Minibinder design against an OmpR-family response regulator

The target is an OmpR-family response regulator from Cupriavidus.

Target sequence: MRIAALEDDPARAIVLERALHPGGHTLARFRSSQPMIEAMRREPFDLLLLDRDVAGTNADDLLDWVRRTLGHGMPVMMLGQSDAEEVVVGCLAAGADAYVPQPARCDELRARIEALTRRAAVPGMTVATVPPGALGDTSDQLVCGVFRFAVAEHRVWVNSMTVALSPKEYALALLLFRNLGALVTRRAMIEHVWPATGIKEQARTIDSHLSRVRTKLALWPFNGIMLRSVYRLGSRLDPIETAVATRGRPSLAAL

Starting binder sequence: DREEEARMSYRWYKRQIADLKRRAPRMSREELEEQKRAFRNTFRIYKEYFGKDTDELVRLVERI

In silico complex, binder last:
């Protein structure tokens, strides 16, 4: 696995390296959040390790950025010096997949990392990739092949044709495109699309919105994209190669 | 099936033209022409996929 870690303490970094080396994992270590964010834009990672005790960096803000940008399909393990229940629960509630108090034994840490990533490797699941321009876009615009979103205006186009979506359909479509190539869990869809309506949203409501979004935006291979259902987990929007892209239209080459 | 995908996309474009026609009375002249231009440009590029049906799509847009 390719693992990214936020860790500025040399002694703790050695523990991480010792834990991961025997498993054949590669570790990219970052001492602050900005270089780590830049690396995630450039290359894929299978797991993020975020140490809460990095000076000058707020790991909780980075976790929030990861969840907004990469979604819940990116496995995140928080590391920290506290074992207080309030801290552990707070990290998990903020969207971390695990919390490990430090110091941890190398064998224990490795076992927890492998267990976490084993769940993420469910058949039909793709580990999140951060393509340029599709993720980490803090501007008003998101562009993916024939698809364009103007976020502040709540507008979307397919081949420059205006498409009308309901507010929920728009939010769901934008969530999928911001997580291109990554699993978006049903929980993440509820939290992002139905945050204020609360508990009455049902699985069938999500599926009907996904079906409408697929149809209204023409999310199928002709347009260089495919909306895939990941059994019991959620959905993934995958770029695909299309015959149209091979006929000399550069905008369709975005898969 | 590639033929099935092309047929789905043809039907989708017909629906978008129908939606534009329904919205057209509420649109400014500039907005309507921008949208009609987008359809024309798209159908020019996709002519090899829709063949003779491209001419029908263009006719539907021009009648708006």
């Amino acid at each position: 696995m390719r693992i990214a870690a936020l860790e500025d303490d040399p002694a703790r970094a050695i523990v991480l390296e010792r834990a991961l080396h025997p498993g054949g994992h590669t570790l990219a270590r970052f001492r602050s959040s900005q270089p780590m964010i830049e690396a995630m834009r450039r290359e894929p990672f299978d797991l993020l390790l975020l140490d809460r005790d990095v000076a000058g960096t707020n790991a909780d803000d980075l976790l929030d950025w990861v969840r907004r940008t990469l979604g819940h399909g990116m496995p995140v393990m928080m590391l920290g010096q506290s074992d207080a229940e309030e801290v552990v629960v707070g990290c998990l509630a903020a969207g971390a997949d695990a919390y490990v108090p430090q110091p941890a034994r190398c064998d224990e840490l490795r076992a927890r990392i492998e267990a976490l990533t084993r769940r993420a490797a469910v058949p039909g699941m793709t580990v999140a990739t951060v393509p340029p321009g599709a993720l980490g876009d803090t501007s008003d615009q998101l562009v993916c092949g024939v698809f364009r979103f103007a976020v502040a205006e709540h507008r979307v186009w397919v081949n420059s044709m205006t498409v009308a979506l309901s507010p929920k359909e728009y939010a769901l479509a934008l969530l999928l495109f911001r997580n291109l190539g990554a699993l978006v869990t049903r929980r993440a869809m509820i939290e992002h699309v139905w945050p204020a309506t609360g508990i009455k949203e049902q699985a069938r409501t999500i599926d009907s919105h996904l079906s409408r979004v697929r149809t209204k935006l023409a999310l199928w291979p002709f347009n260089g994209i495919m909306l895939r259902s990941v059994y019991r987990l959620g959905s993934r929007l995958d770029p695909i190669e299309t015959a149209v892209a091979t006929r000399g239209r550069p905008s369709l080459a975005a898969l | 099936d590639r033929e099935e995908e092309a047929r789905m996309s043809y039907r989708w474009y017909k629906r978008q033209i129908a939606d534009l026609k329904r919205r057209a009375p509420r649109m400014s002249r500039e907005e309507l022409e921008e949208q009609k231009r987008a359809f024309r440009n798209t159908f020019r590029i996709y002519k090899e996929y829709f063949g003779k049906d491209t001419d029908e799509l263009v006719r539907l847009v021009e009648r708006i």

All structures and effects on binding described here are computed predictions, and it would take experiments to confirm them.

The first step, Ile45Arg, is expected to enhance affinity. Ile45, on the binder's second helix, has no stable contact with the target, whereas arginine forms a hydrogen bond to Asn159 in a target loop. A long side chain with a polar tip probably reaches partners that isoleucine cannot use. This variant becomes the working design.

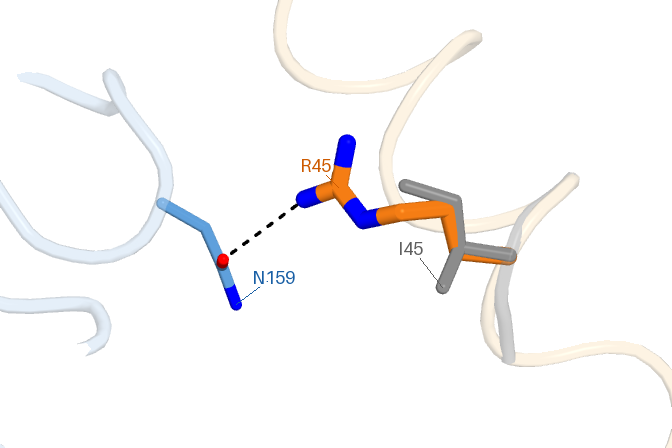
Ile45Arg beside target Asn159, with the old side chain in gray, the new one in orange and the target residue in blue. Dashes in these pictures mark polar contacts in a single prediction; the description keeps to bonds found in a majority of the models.

With Gln16Ile, on the first helix, the binder is predicted to bind worse. Glutamine only grazes target Val163, and isoleucine makes similarly faint contact with target Met161 and Thr162. These marginal contacts do not explain the loss. The working design keeps Gln16.

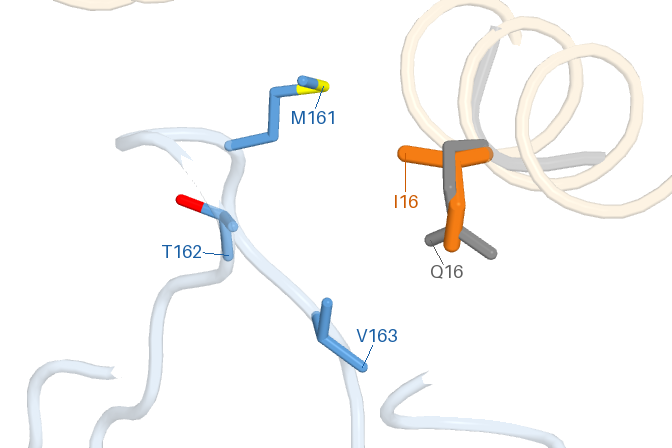
Gln16Ile with target Met161, Thr162 and Val163.

Glu3Asn/Phe50Leu leaves predicted affinity about the same. Binder position 3 is off the interface with either residue. On the second helix, Phe50 rests against target Phe222, and leucine gives up that contact. Binder Tyr13 and Tyr46 also lose their hydrogen bonds to target Asn159, but binder Thr42 gains one to its backbone, and binder Trp12 and Phe43 settle against target Met161. The gains may offset the losses. Neither change is kept.

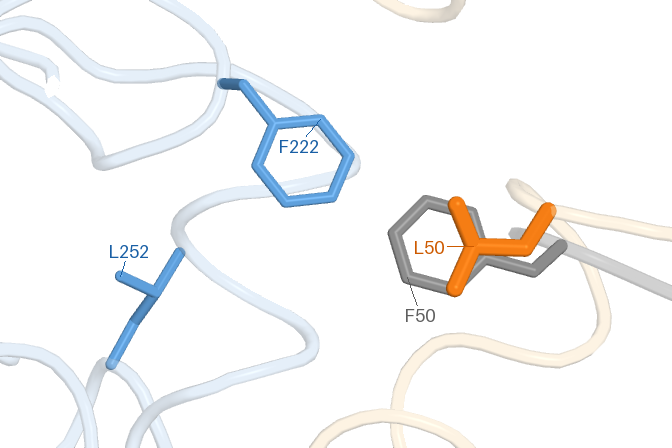
Phe50Leu with target Phe222 and Leu252.

The next step, Ala6Arg/Gln35Leu, is expected to reduce affinity sharply. In the working design, Ala6 on the first helix sits against target Phe222. Gln35, on the second, touches target Met161 and hydrogen-bonds to the backbone of target Ser160 and Thr162 and to the Thr162 side chain. The variant cannot be placed reliably on the target, so its contacts are unknown. Arginine may crowd the space that alanine fits, and a leucine side chain cannot form hydrogen bonds, so either change could be responsible. Both are dropped.

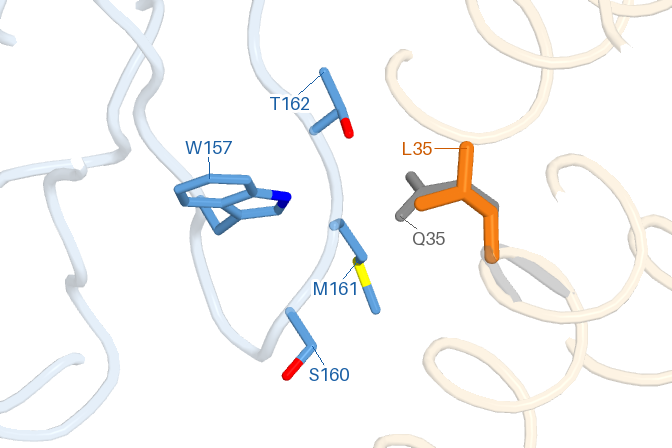
Gln35Leu, laid onto the working design's pose, with target Trp157, Ser160, Met161 and Thr162.

Tyr46Ala gives a design that is predicted to bind far worse. Tyr46, on the second helix, lies against target Phe222 and hydrogen-bonds to target Asn159. Alanine still touches Phe222 but loses the bond, and a new contact between binder Trp12 and target Met161 does not compensate. A methyl group covers much less of an aromatic neighbor than a ring does, so reduced packing is a likely part of the cost. Tyr46 stays.

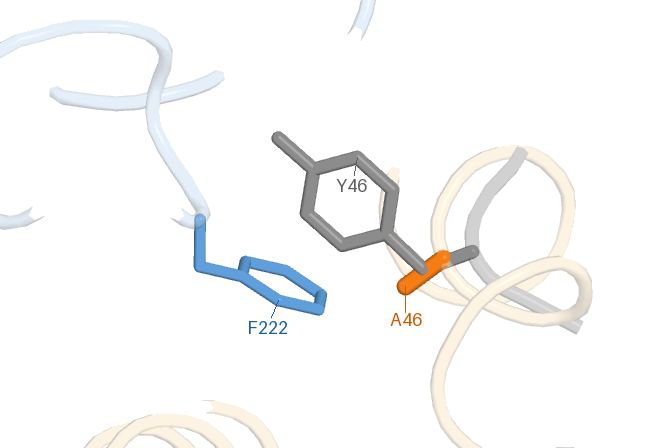
Tyr46Ala with target Phe222.

For Trp12Ala/Tyr49Leu, the expected result is greatly reduced affinity. From the first helix, Trp12 nestles among target Val158, Val163, Ala218 and Trp220 and hydrogen-bonds to the backbone of target Thr215 and Lys216. Alanine merely brushes Thr215. On the second helix, Tyr49 touches target Phe222 and Val244, while leucine reaches only Phe222. The binder shifts, exchanging several contacts elsewhere. Removing the large indole ring, which supplies both nonpolar surface and a hydrogen-bond donor, is a plausible cause, though this step cannot separate it from the change at 49. The working design takes neither.

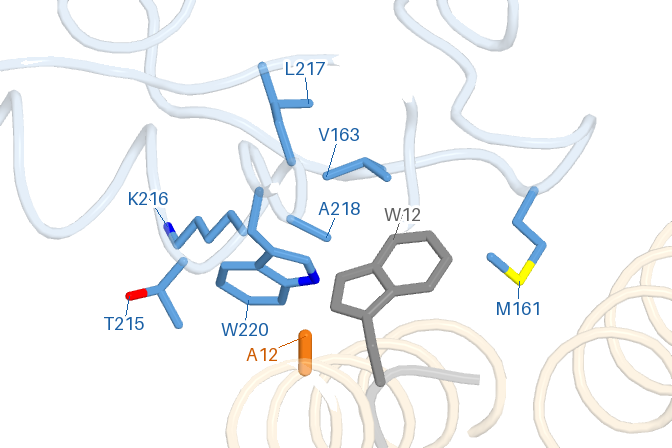
Trp12Ala with nearby target residues, including Val163, Thr215, Lys216, Ala218 and Trp220.

Asp53Lys is predicted to make no real difference to binding. The change reverses a charge in a binder loop, but neither side chain holds a contact with the target, which probably explains the indifference. Asp53 is retained.

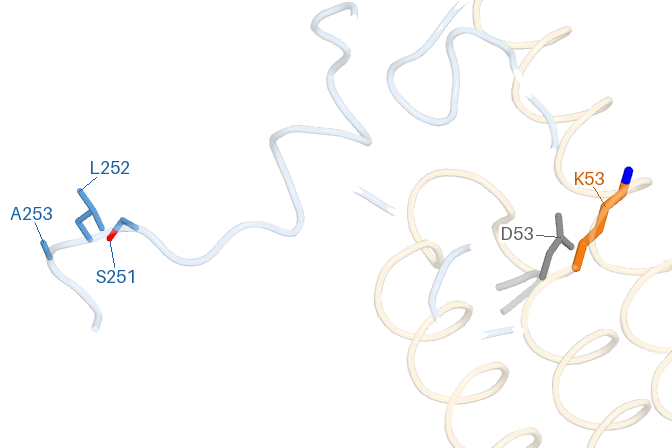
Asp53Lys with target Ser251, Leu252 and Ala253.

After Arg2Asn, at the start of the first helix, the design is predicted to bind about as well as before. Arginine skims target Glu241 and Ala243, and asparagine has no lasting contact. Although the binder shifts, that glancing approach to an acidic residue seems to be worth little. The change is not carried forward.

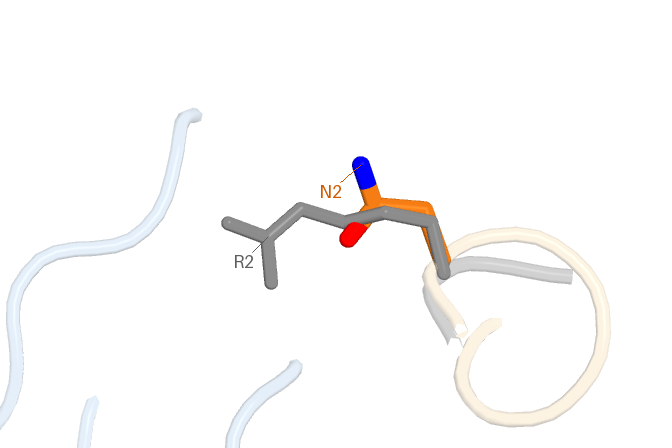
Arg2Asn, with no target residue close enough to be drawn.

Lys52Thr leaves expected affinity essentially unchanged. This binder loop position does not engage the target as either lysine or threonine, so there is apparently no interaction to gain or lose. The working design keeps Lys52.

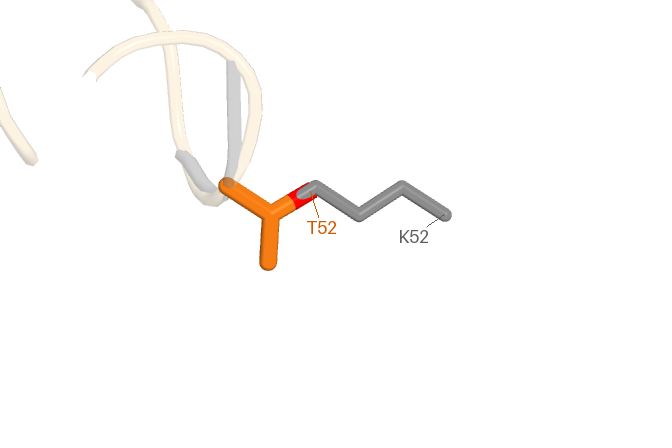
Lys52Thr, with no target residue within drawing range.

Arg7Glu/Arg15Pro, a pair on the first helix, is predicted to make the design bind much worse. Binder position 7 makes no stable contact before or after. Arg15 lightly touches target Thr215 and Trp220, and proline does not. The binder moves: its Glu5 meets target Trp220, its Ser9 leaves target Phe222, and its Tyr13 and Tyr46 lose their hydrogen bonds to target Asn159. Proline lacks the backbone NH that a helix relies on and may distort the segment carrying binder Trp12, though the charge reversal at 7 could also contribute. Both changes are discarded.

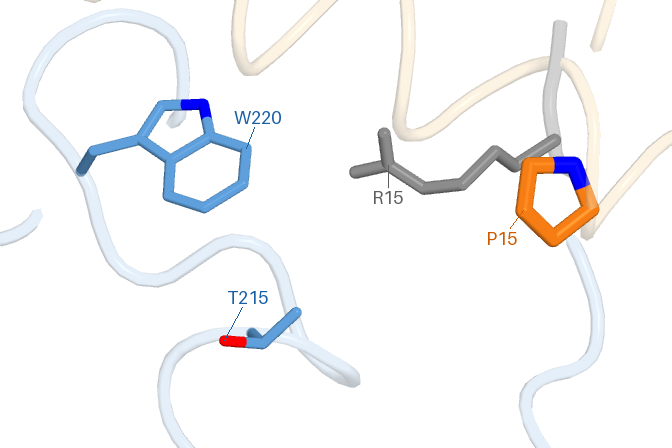
Arg15Pro with target Thr215 and Trp220.

On the second helix, Ala38Leu/Tyr46Leu is expected to reduce affinity. Binder Ala38 fits against target Ser160, a contact the larger leucine does not keep. Leu46 still meets target Phe222 but cannot hydrogen-bond to target Asn159. Binder Arg45 also loses its bond to Asn159, and binder Gln35 lets go of the backbone of target Ser160 and Thr162. Despite new contacts elsewhere with target Met161 and the Asn159 backbone, the pair appears to loosen the polar grip on this loop. Neither change is adopted.

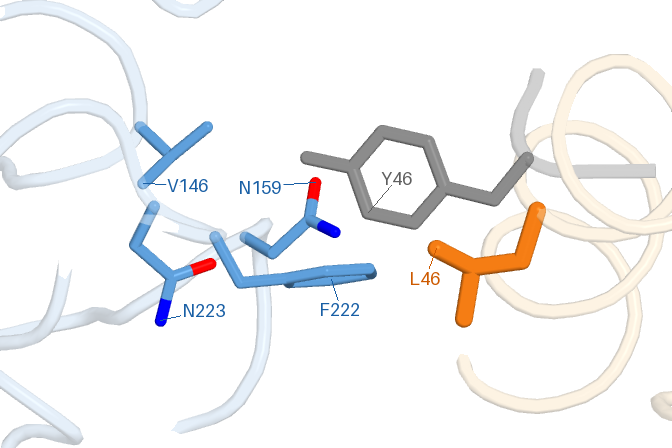
Tyr46Leu with target Val146, Asn159, Phe222 and Asn223.

With Met8Gln/Tyr13Phe, both on the first helix, the design is predicted to bind better. Gln8 lies against target Trp220, as methionine did. Phe13 gives up tyrosine's hydrogen bond to target Asn159, stays on target Met161 and adds contact with target Phe222. As the pose adjusts, binder Glu5 touches Phe222 and hydrogen-bonds to its backbone, and binder Trp12 trades target Val163 for Met161. Binder Ser9 leaves Phe222, and binder Tyr46 loses its bond to Asn159.

A fully nonpolar ring may suit the space between target Met161 and Phe222, although the benefit cannot be assigned to either change alone. The result also suggests that binder Tyr46 matters more for its ring than for its hydrogen bond. Both changes join Arg45 in the working design.

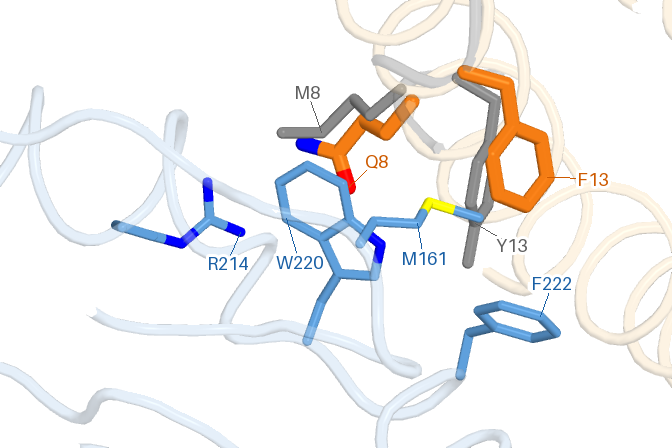
Met8Gln/Tyr13Phe with target Met161, Arg214, Trp220 and Phe222.

Arg45Glu is expected to reduce affinity by a wide margin. In the working design, Arg45 now hydrogen-bonds to target Asn159 and the backbone of target Phe222, and also leans against Phe222. Glutamate keeps none of this. The binder shifts and gains some packing elsewhere, but its Glu5 loses hold of Phe222 and its Gln35 loses the bond to the target Ser160 backbone. Taken with the original isoleucine, this suggests that the position needs both length and hydrogen-bond donors. Arg45 remains.

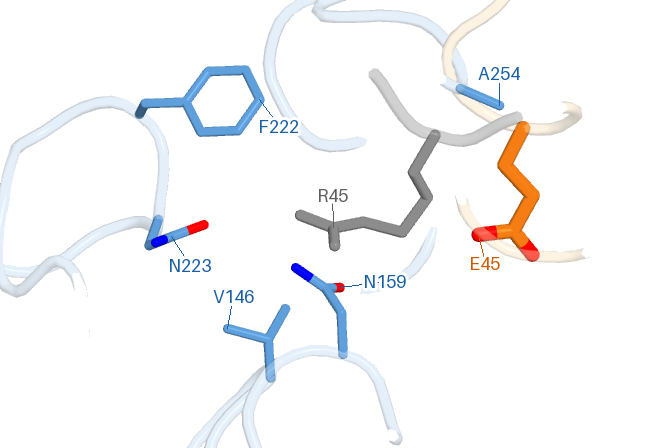
Arg45Glu with target Val146, Asn159, Phe222, Asn223 and Ala254.

Thr42Asn, on the second helix, yields a design predicted to bind better. Threonine touches target Asn159, Met161 and Phe222 without hydrogen-bonding to them. Asparagine leaves Phe222, stays against Asn159 and Met161, and bonds to both the backbone and the side chain of Asn159. Its amide can donate and accept hydrogen bonds, which probably makes it a good match for this loop, even though binder Arg45 loses its own bond to Asn159. Asn42 enters the working design.

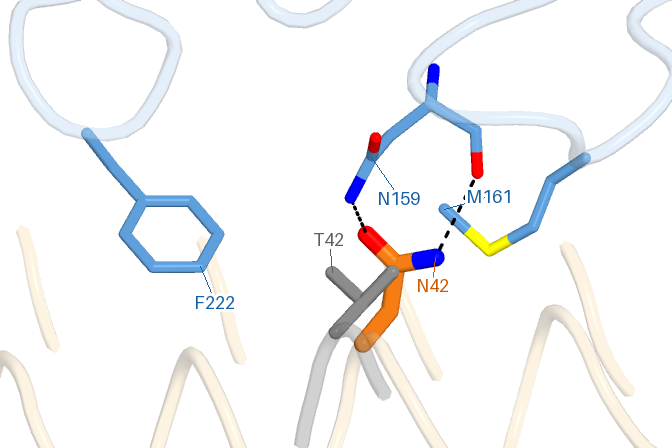
Thr42Asn with target Asn159, Met161 and Phe222.

The Arg15Met/Phe50Leu variant is predicted to bind far worse. Met15 makes fuller contact with target Thr215 than arginine did, while Leu50 again loses target Phe222. Binder Ser9 and Tyr46 gain some packing, but Ser9 loses its hydrogen bond to target Trp220, and binder Glu5 loses both its contact with Trp220 and its bond to the Phe222 backbone. Phe50Leu was tolerated earlier, which casts suspicion on position 15, but that was in a different design with a different accompanying change, so the cause remains open. Neither change is kept.

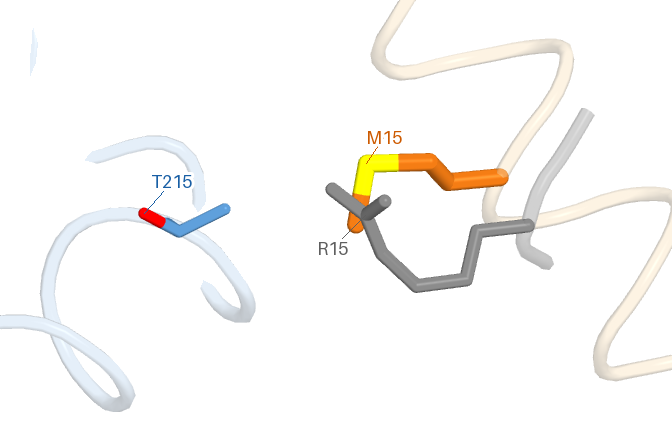
Arg15Met with target Thr215.

Glu5Leu/Asn42Gln is expected to reduce affinity strongly. On the first helix, Leu5 preserves glutamate's packing against target Trp220, Pro221 and Phe222 but not its hydrogen bond to the Phe222 backbone. Gln42, a methylene longer than asparagine, keeps its packing and its bond to the target Asn159 side chain but loses the backbone bond. Binder Arg45 also loses a hydrogen bond to target Asn223. Since the packing partners are unchanged, the missing bonds are the likely explanation, though each change's share is unknown. The working design stays as it is.

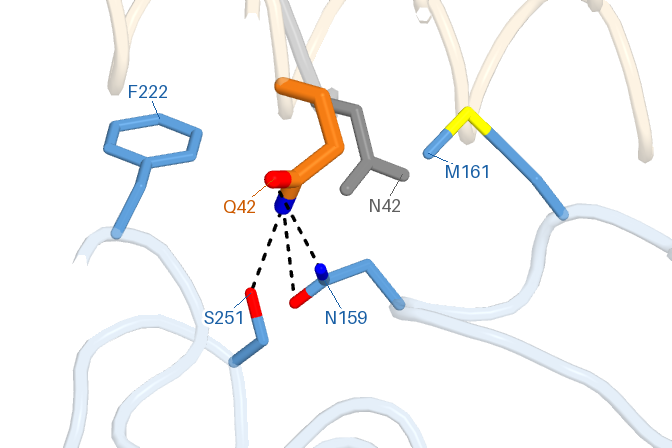
Asn42Gln with target Asn159, Met161, Phe222 and Ser251.

The best design overall carries Met8Gln/Tyr13Phe/Thr42Asn/Ile45Arg. It is predicted to bind far better than the starting binder, and its interface is modelled with confidence.

Final binder sequence: DREEEARQSYRWFKRQIADLKRRAPRMSREELEEQKRAFRNNFRRYKEYFGKDTDELVRLVERI

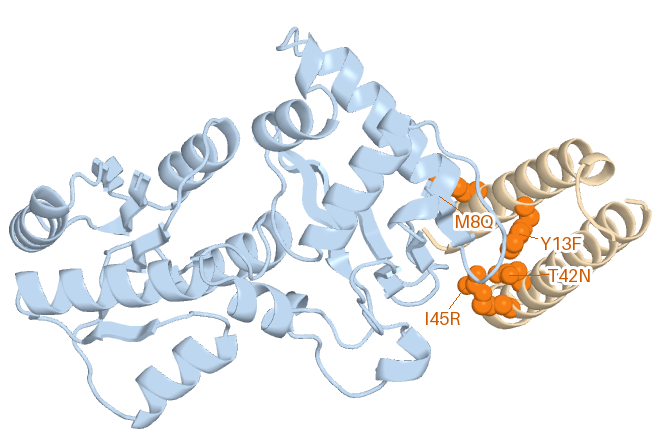
The whole final complex, with the target in pale blue, the binder in pale orange and the side chains that differ from the start as orange spheres.

Against this target, the predictions favor aromatic side chains over the nonpolar surface formed by target Met161, Trp220 and Phe222. Binder Trp12 reaches Met161 and Trp220 while bonding to the backbone of a target helix. Binder Phe13 bridges Met161 and Phe222, binder Phe39 adds cover on Met161, and binder Tyr46, Tyr49 and Phe50 gather around Phe222. The case for a large ring is most direct at position 46.

Around that core, the predictions favor polar side chains of the right length to hydrogen-bond with the target's loops, especially their backbone. Single changes support binder Asn42, facing target Asn159, and binder Arg45, reaching target Phe222 and Asn223. Paired changes give less certain support for keeping binder Glu5, Arg15 and Gln35, and small residues at 6 and 38. The predictions argue against shrinking the core rings, replacing hydrogen-bonding residues with leucine, or placing glutamate at 45 or isoleucine at 16, and probably against a longer amide at 42 or proline within the first helix. The changes tried at binder positions 2, 3, 52 and 53 offer no predicted gain.